The target is the cell shape determination protein CcmA from Pseudomonadota.

Target sequence: MFTRDSKAPRIDTLIGKAARVHGDIEFQGGLHLDGHISGGVRAVEAPDATLSVSATGSIEGPVEVANVVLEGTVKGDIHATERVVLGPTARVEGNVYYGVIEMTLGAQIMGKLVRLAPKV
Starting binder sequence: GRPYTVYVDYDGEEWKVVYEDNELYIEYDDIRITGPVTLAELEALLAEYGVDIDDEDVDYRAESPGDERAARIIALAAAVLLAIFGIAAARRQ

Modelled complex:
């Protein structure tokens, strides 16, 4: 492979569609969310952490994760020091702070896009 | 389809816009917007936001002469999409 696409993304934590979490979540590596979180989501030891939120997934709270792939909903600010990818069904009610951002037509952001300064 | 490449002046920056085979791509610096869309859907977007294709000013240049109406639709739609995504022009501040 050989390529840089993410055909087989790392998933260390899976929160399934029927799950509802109240409270803050800290994780390492890859988190895939199909369910609902009411609280903040942040990666610890973050340089290559990824949060993936499917179309059924939602977060009500701030997100602090280096790489964010969003198909669902975030009600809160996103701080992604590396990369944000917004799919066509993505909805963000808040500001998005990003290193690199890729958006697909259909995605909606109700706040501002703010480019983070590269770390030296 | 025939590729369109236009460069749109938006918020003081030059944005590269490519439209080919019902796929739109908009790029500047670390921002990329992409997705499938027809010209009819782009026209509908402009109508939804009250943009008159023939009456609005938009600062752009096209790499291909002879396709001026399509290029104009693409340029105007790109500016509208950039505004929708909150990539704000420095309007009255």
């Amino acid at each position: 492979m050989f390529t840089r696409d993410s055909k087989a993304p790392r998933i260390d934590t899976l929160i399934g569609k029927a799950a509802r979490v109240h409270g803050d979540i800290e994780f390492q590596g890859g988190l895939h969310l199909d369910g609902h979180i009411s609280g903040g989501v942040r990666a610890v030891e973050a340089p290559d952490a990824t949060l993936s939120v499917s179309a059924t997934g939602s977060i009500e709270g701030p997100v602090e994760v280096a790489n964010v792939v969003l198909e669902g909903t975030v009600k809160g600010d996103i701080h992604a020091t590396e990369r944000v990818v917004l799919g066509p069904t993505a909805r963000v009610e808040g500001n998005v702070y990003y290193g690199v951002i890729e958006m697909t037509l259909g995605a909606q952001i109700m706040g501002k896009l703010v480019r983070l300064a590269p770390k030296v | 389809g025939r590729p369109y490449t236009v460069y749109v002046d938006y918020d003081g920056e030059e944005w590269k816009v490519v439209y080919e085979d019902n796929e739109l791509y908009i790029e500047y610096d670390d921002i990329r917007i992409t997705g499938p869309v027809t010209l009819a859907e782009l026209e509908a977007l402009l109508a939804e936001y009250g943009v008159d294709i023939d009456d609005e000013d938009v600062d752009y240049r096209a790499e291909s002469p002879g396709d001026e109406r399509a290029a104009r639709i693409i340029a105007l739609a790109a500016a509208v999409l950039l505004a929708i995504f909150g990539i704000a022009a420095a309007r009255r501040q």

The structures and the changes in binding described here are a computational model's predictions; none of them was measured in an experiment.

Trial 1 combined D29L, I31T and F85M. In the parent, binder D29 sat in a loop and formed a salt bridge with target R115. I31, on binder strand 4, packed against target Y98 and I101, and F85, on binder helix 2, covered target M103 and A107. The modelled interface ranked level with the parent, which was kept. L29 had only slight contact with R115, while T31 hydrogen-bonded to Y98 and still packed on I101. M85 reached M103, L105 and A107. The new contacts probably offset the lost salt bridge, though the edits cannot be separated.

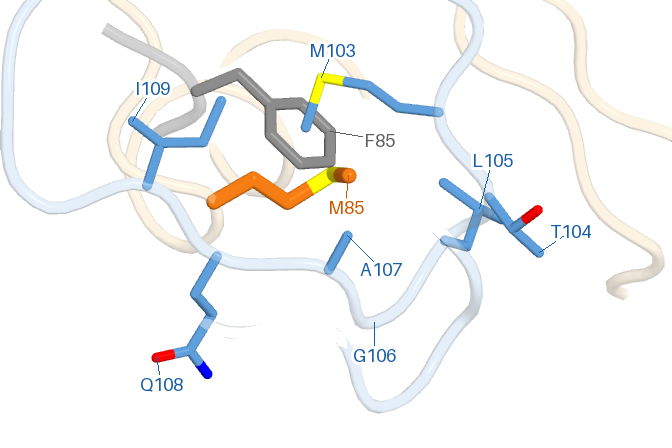
F85M near target residues M103, L105 and A107, with the old side chain in gray, the new one in orange and the target in blue. Here and below, any dashes link polar atoms that lie close in one sampled model; the text goes by what most predictions agree on, which may be fewer bonds.

Trial 2 made one edit, I31V, at the strand 4 position that packed on target Y98 and I101. The variant was predicted to be on a par with the parent, and the parent stayed. V31 packed on the same two residues. Valine is one carbon smaller but equally greasy, which probably explains why so little changed.

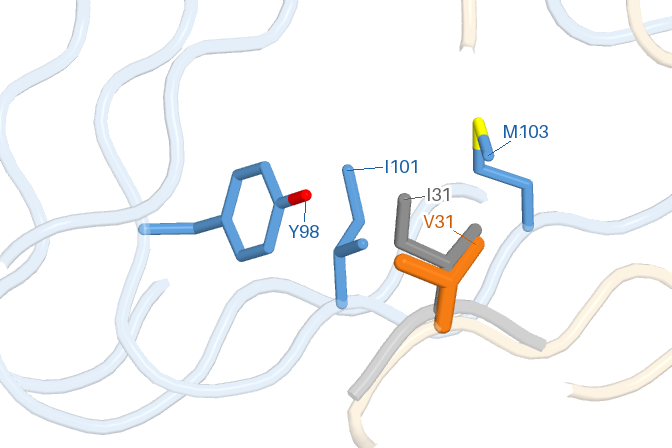
I31V beside target residues Y98, I101 and M103.

Trial 3 paired L81A with F85L, both on binder helix 2. L81 packed on target L105, and F85 on target M103 and A107. The modelled interface deteriorated, and the parent was retained. The model gave no reliable placement for this variant, so its contacts cannot be compared. Alanine is much smaller than leucine and may have left L105 poorly covered, but the share due to F85L is unknown.

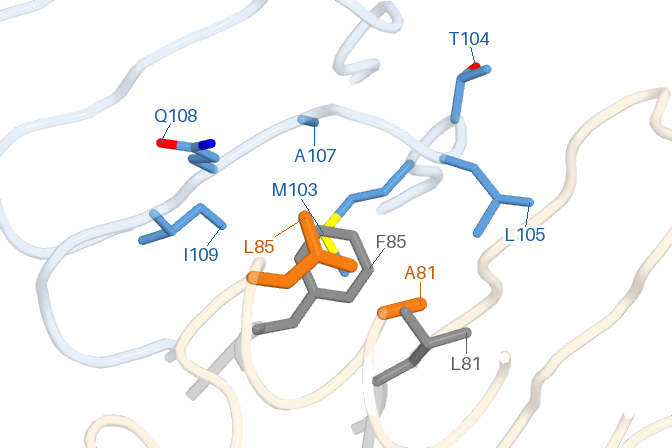
L81A and F85L on helix 2, facing target residues M103, L105 and A107.

Trial 4 joined R32L + G35A on strand 4. R32 packed against target E102 and paired through its backbone with target I101 and M103; G35 only grazed target T104 and L105. This version ranked lower, so the parent was unchanged. Again the variant's position was too uncertain to read contacts from. Leucine carries no charge, so E102 probably lost a favorable positive neighbor, although G35A may also have contributed.

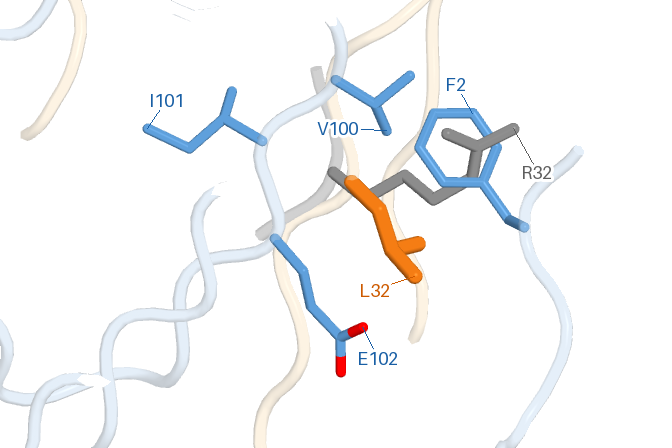
R32L near target residues F2, V100, I101 and E102.

Trial 5 tested I33M alone. I33 lay on strand 4 and packed on target M103. The modelled interface deteriorated, and the edit was dropped. No trustworthy pose was available to show what M33 touched. Methionine is longer and more flexible than isoleucine, whose compact, branched shape may suit this spot better.

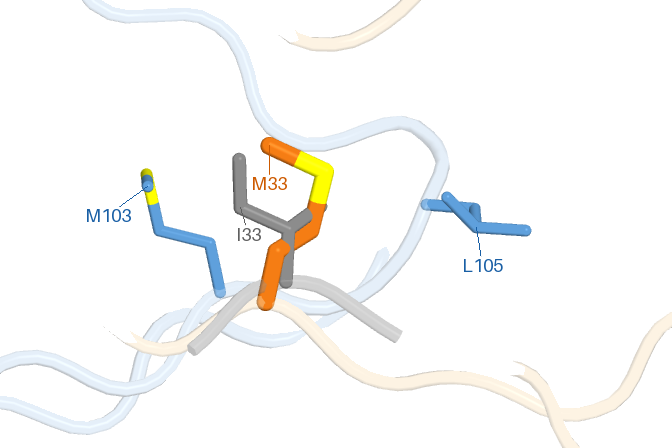
I33M beside target residues M103 and L105.

Trial 6 brought together R32Q, P36E and F85W. R32 had its contact with target E102 and its backbone pairing, P36 lightly touched target L105 from strand 4, and F85 covered target M103 and A107. The variant ranked lower than the parent, which carried on. Its contacts could not be resolved with confidence. Glutamine is polar but uncharged, so it probably serves E102 less well than arginine; how much P36E and F85W mattered cannot be told.

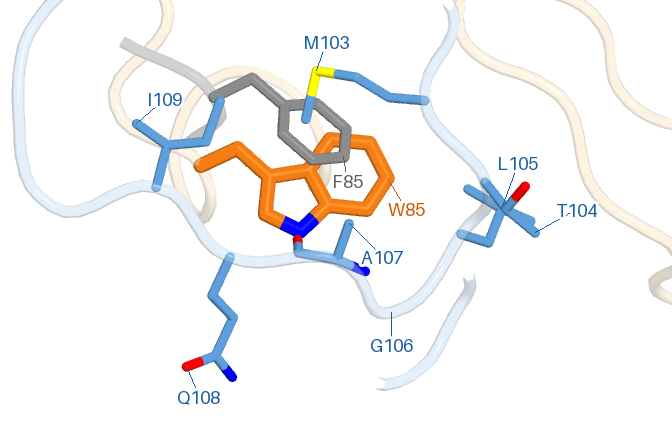
F85W near target residues M103, L105, A107 and I109.

Trial 7 changed helix 2 twice, with L81I + F85Y. L81 packed on target L105, and F85 on target M103 and A107. The modelled interface improved by a large margin, and the variant became the new parent. I81 still packed on L105. Y85 kept both of F85's contacts, and its side chain added a hydrogen bond to the backbone of A107. Elsewhere, I33 now reached L105 as well as M103. Tyrosine's hydroxyl, which phenylalanine lacks, is a likely source of some of the gain, but L81I came with it.

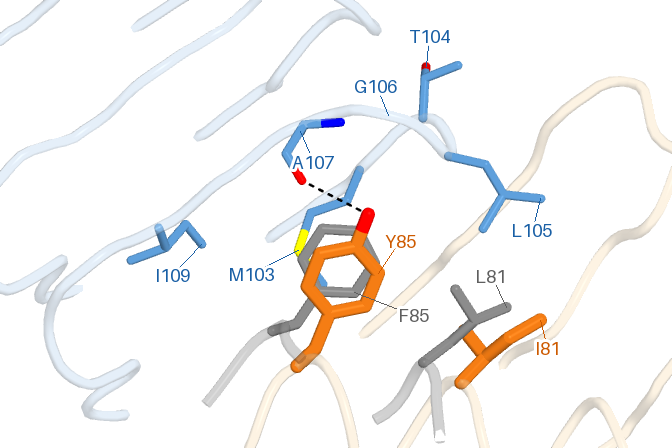
L81I and F85Y facing target residues M103, L105 and A107.

Trial 8 combined I33L and I81M. In the new parent, I33 packed on target M103 and L105, and I81 on L105. The pair ranked far lower and was discarded. The variant had no dependable pose. Both replacements are still hydrophobic, so the problem was probably shape rather than polarity, at one position or both.

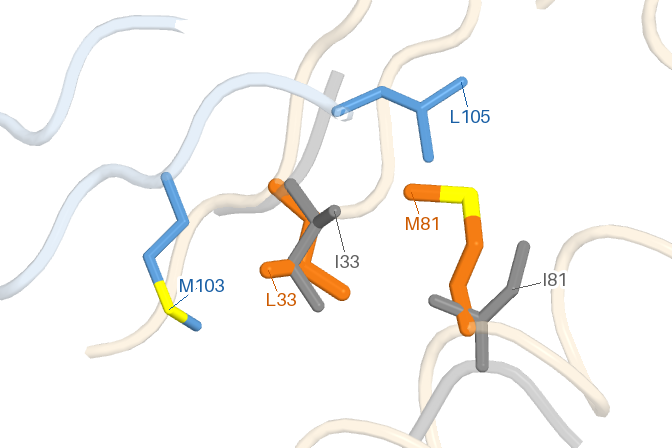
I33L and I81M beside target residues M103 and L105.

Trial 9 put I33F, T34D and Y85F into the parent. I33 packed on target M103 and L105, and T34 paired with the same two residues through its backbone. Y85 covered M103 and A107 and hydrogen-bonded to the backbone of A107. The modelled interface deteriorated severely, leaving the parent in place. The model did not settle on a pose. Phenylalanine cannot make tyrosine's hydrogen bond, which may be part of the cause, but the other two edits could matter as much or more.

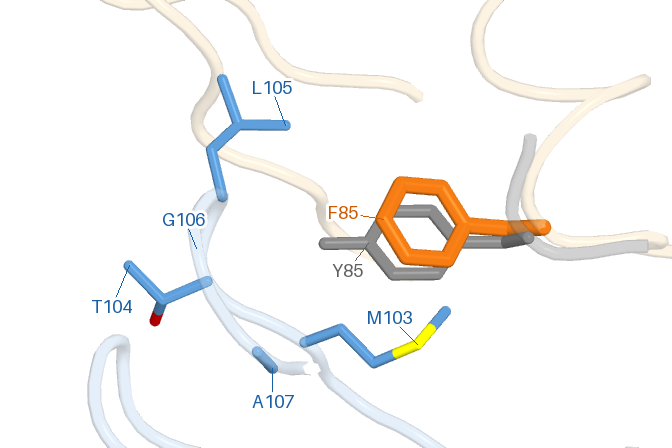
Y85F laid onto the parent's pose, near target residues M103, L105 and A107.

Trial 10 was the single edit D30E. D30, in a binder loop, packed on target V100 and R115, formed a salt bridge with R115, and paired backbone to backbone with target I101. The variant came out roughly equal, and the parent was kept. E30 reproduced every one of those contacts. Glutamate has the same negative charge on a slightly longer side chain, which probably accounts for the match.

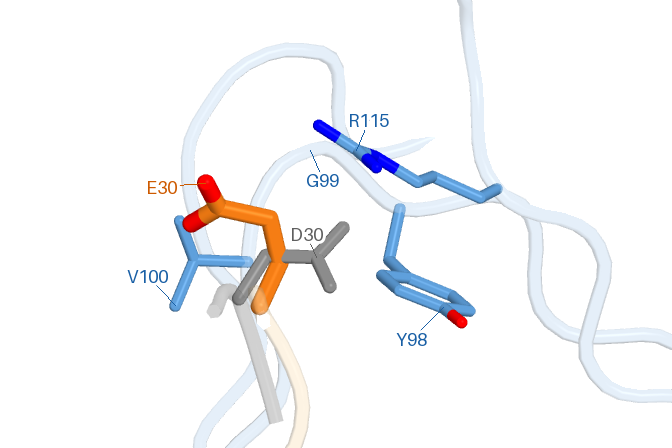
D30E near target residues Y98, G99, V100 and R115.

Trial 11 paired L24A with Y85F. L24, on binder strand 3, packed on target L105; Y85 packed on target M103 and A107 and hydrogen-bonded to the A107 backbone. The variant fell far below the parent in predicted binding and was not kept. A24 no longer held any target residue, while F85 kept the packing but not the hydrogen bond. Lost hydrophobic cover and a lost polar contact are both plausible causes, and the trial does not divide the blame.

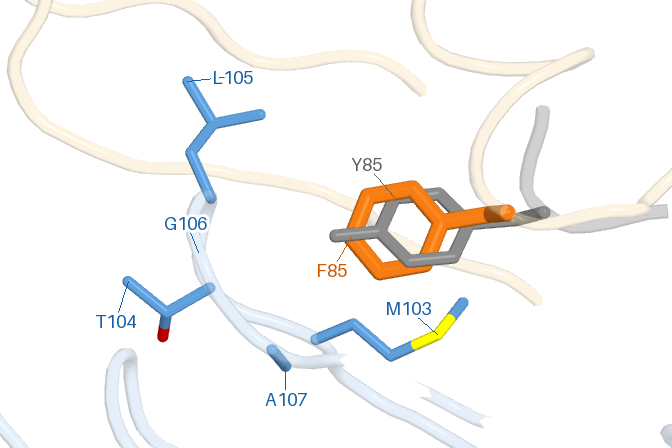
Y85F near target residues M103, L105 and A107.

Trial 12 introduced V6L + Y49N + S64K, on strand 1, helix 1 and a loop of the binder. None of the three original residues had a lasting contact with the target. The modelled interface improved, and all three edits were carried forward. The new residues did not touch the target either, so the contacts do not explain the gain.

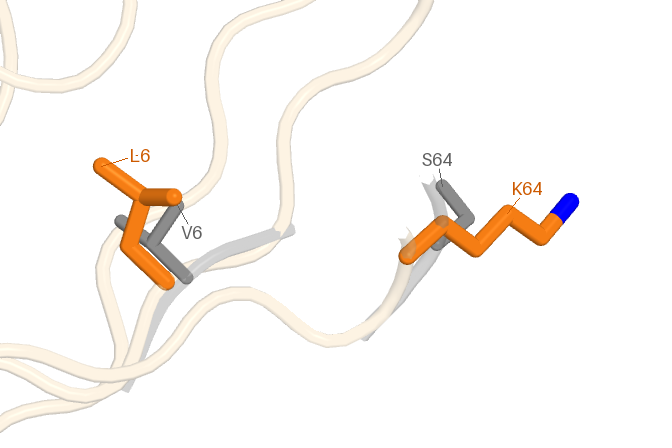
V6L and S64K on the binder, with no target residue close enough to draw.

Trial 13 changed three neighbors on strand 4: T34H, G35F and P36I. T34 paired through its backbone with target M103 and L105, whereas G35 and P36 merely brushed the target around T104 and L105. The result ranked far lower, and the parent stood. No pose was reliable enough to describe. All three new side chains are bulkier, so crowding along this strand is a reasonable suspicion.

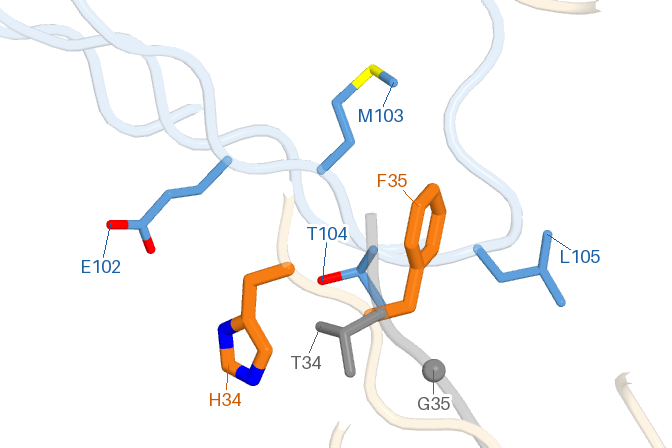
T34H and G35F near target residues E102, M103, T104 and L105.

Trial 14 tested P36R by itself, at the strand 4 position with a light touch on target L105. It made no real difference to the predicted ranking, and the parent remained. R36 had no steady contact with the target, and nearby V37 stopped packing on L105. A charged side chain has little to gain beside leucine, but here the model showed no clear penalty.

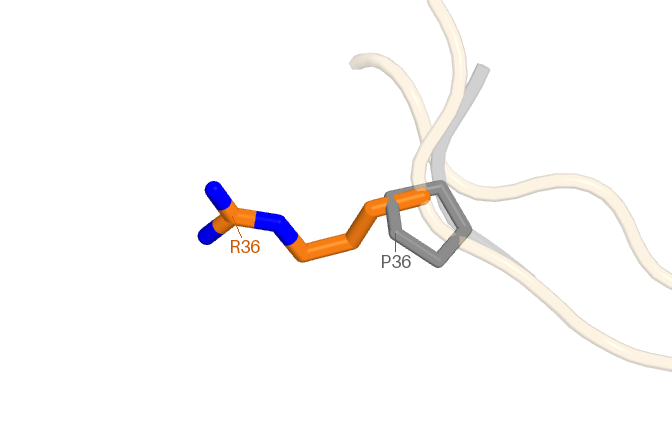
P36R on strand 4, with no target residue close enough to draw.

Trial 15 joined G1S, in a binder loop, with K16E, on strand 2. Neither original residue met the target. The variant ranked higher and became the parent. S1 and E16 made no target contact themselves, but D30 now packed on target Y98 and hydrogen-bonded to it. How such distant edits could bring this about is not evident from the contacts.

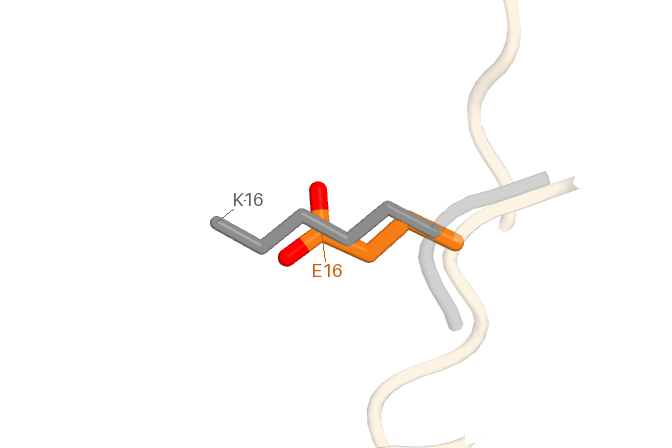
K16E on strand 2, with no target residue close enough to draw.

Trial 16 combined D29W, P36G and R91Y. D29 formed its salt bridge with target R115, P36 grazed target L105, and R91, in a loop, grazed target L113. The modelled interface became much worse, and the parent was kept. W29 made a backbone hydrogen bond to Y98, and Y91 packed on R115. G35 gained backbone pairing with L105, and Y85 gained packing on I109. Against that, L24 lost L105 and D30 lost Y98. Losing the salt bridge is unlikely to be the whole story, since D29L lost it too without a drop; tryptophan's bulk may have disturbed the loop.

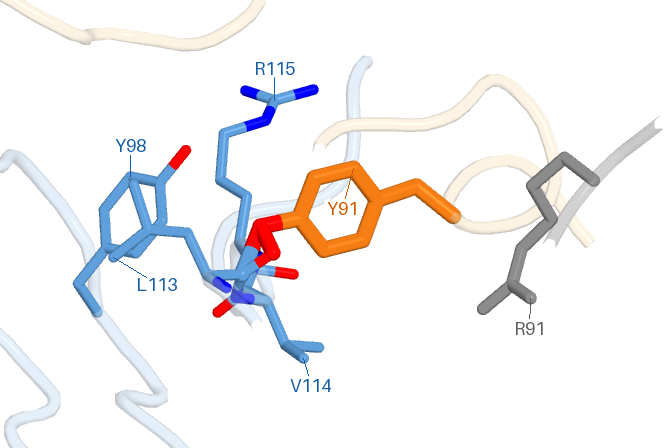
R91Y near target residues L113 and R115, with the old binder laid onto the new pose.

Trial 17 made R32F + V37N. R32 packed on target E102 and paired by backbone with target I101 and M103; V37, in a loop, packed on target L105. This pair ranked far below the parent and went no further. F32 kept the backbone pairing and packed on V100 and E102, but N37 had only a weak touch on L105. L24 also lost L105, and D30 lost Y98. Phenylalanine brings no positive charge to E102, a likely weakness, though V37N may share the blame.

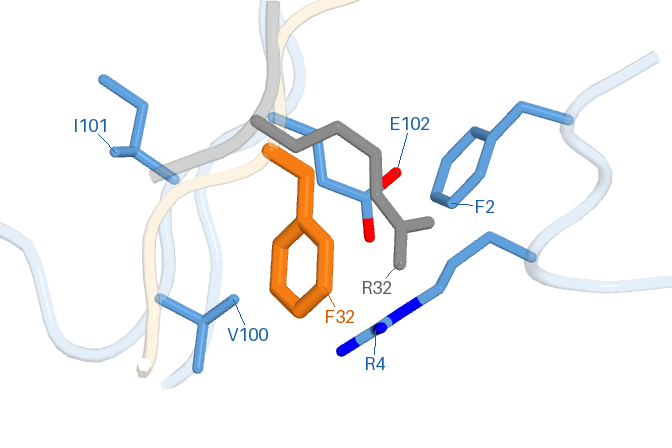
R32F near target residues F2, V100, I101 and E102.

Trial 18 tried I31T, T34W and Y85T together. I31 packed on target Y98 and I101, T34 held its backbone pairing with M103 and L105, and Y85 covered M103 and A107 with its added hydrogen bond. The modelled interface deteriorated greatly, and the parent was retained. T31 kept only I101, and W34 preserved the backbone pairing. T85 had just a faint contact with M103 and L113. I87 and A90 gained packing on M103 and L113, but D30 lost Y98. Threonine is probably too small to replace tyrosine at position 85, though the edits were not tested apart.

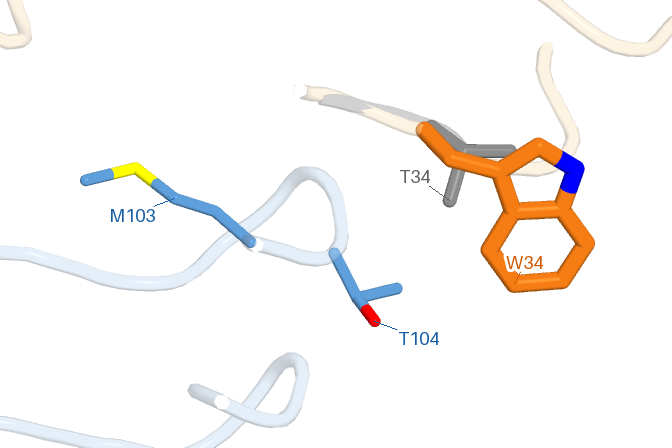
T34W near target residues M103 and T104.

Trial 19 was A88G, in a binder loop where A88 had no steady target contact. The variant ranked higher and replaced the parent. G88 did not touch the target either. Elsewhere, E27 and R32 now packed on target F2, and R32 formed a salt bridge with E102. Glycine may have let the loop adjust, but the contacts do not show how that would reach so far.

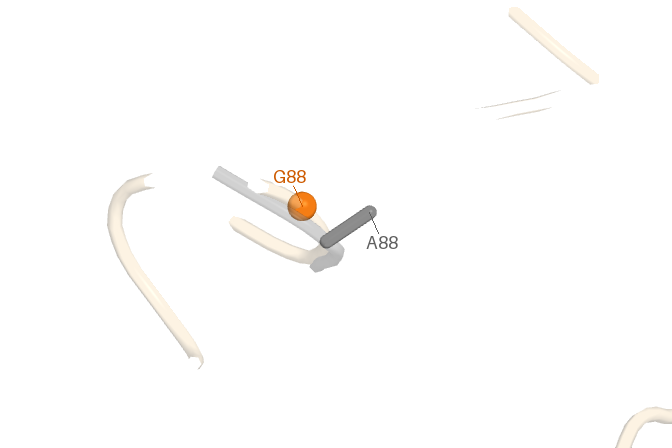
A88G in its loop, with no target residue close enough to draw.

The design from trial 19 was the best overall, with a predicted interface far better than that of the start.

Final binder sequence: SRPYTLYVDYDGEEWEVVYEDNELYIEYDDIRITGPVTLAELEALLAENGVDIDDEDVDYRAEKPGDERAARIIALAAAVILAIYGIGAARRQ

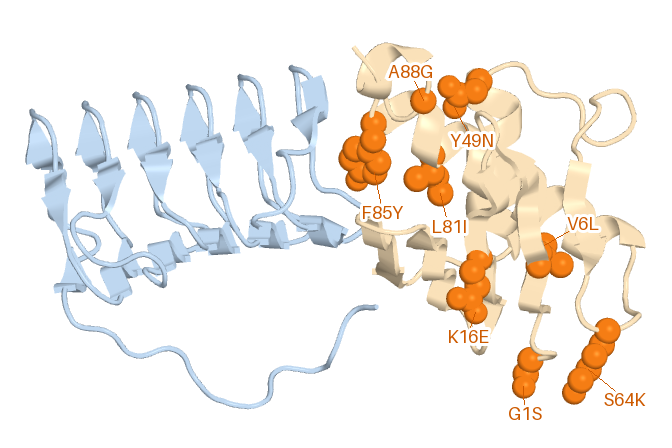
The whole final complex, with the target in pale blue, the binder in pale orange and the side chains that differ from the start as orange spheres.

For this target, the predictions favor a binder strand that pairs by backbone with the stretch from I101 to L105, as binder residues 30, 32 and 34 do. Between them, positions 31 and 33 need hydrophobic side chains. Valine served as well as isoleucine at 31, but at 33 isoleucine is the safer choice: methionine alone did worse, and leucine and phenylalanine appeared only in poor combinations.

Charge matters at the edges. An acid at position 30 suits R115, whether aspartate or glutamate. D29 also pairs with R115, but the level result with D29L leaves its importance open. Arginine at 32 suits E102, and every variant that replaced it ranked lower, always alongside other edits.

On helix 2, the predictions favor isoleucine at 81 to cover L105 and tyrosine at 85 to cover M103 and A107 while bonding to the A107 backbone. Small residues are best avoided at both positions, as is losing the tyrosine's hydroxyl, though no trial isolated these effects. Bulky or acidic changes at 34 to 36 are also a risk, judging only from combined edits; P36R alone was neutral. Finally, residues far from the target deserve testing too, since several such edits improved the modelled interface for reasons the contacts do not reveal.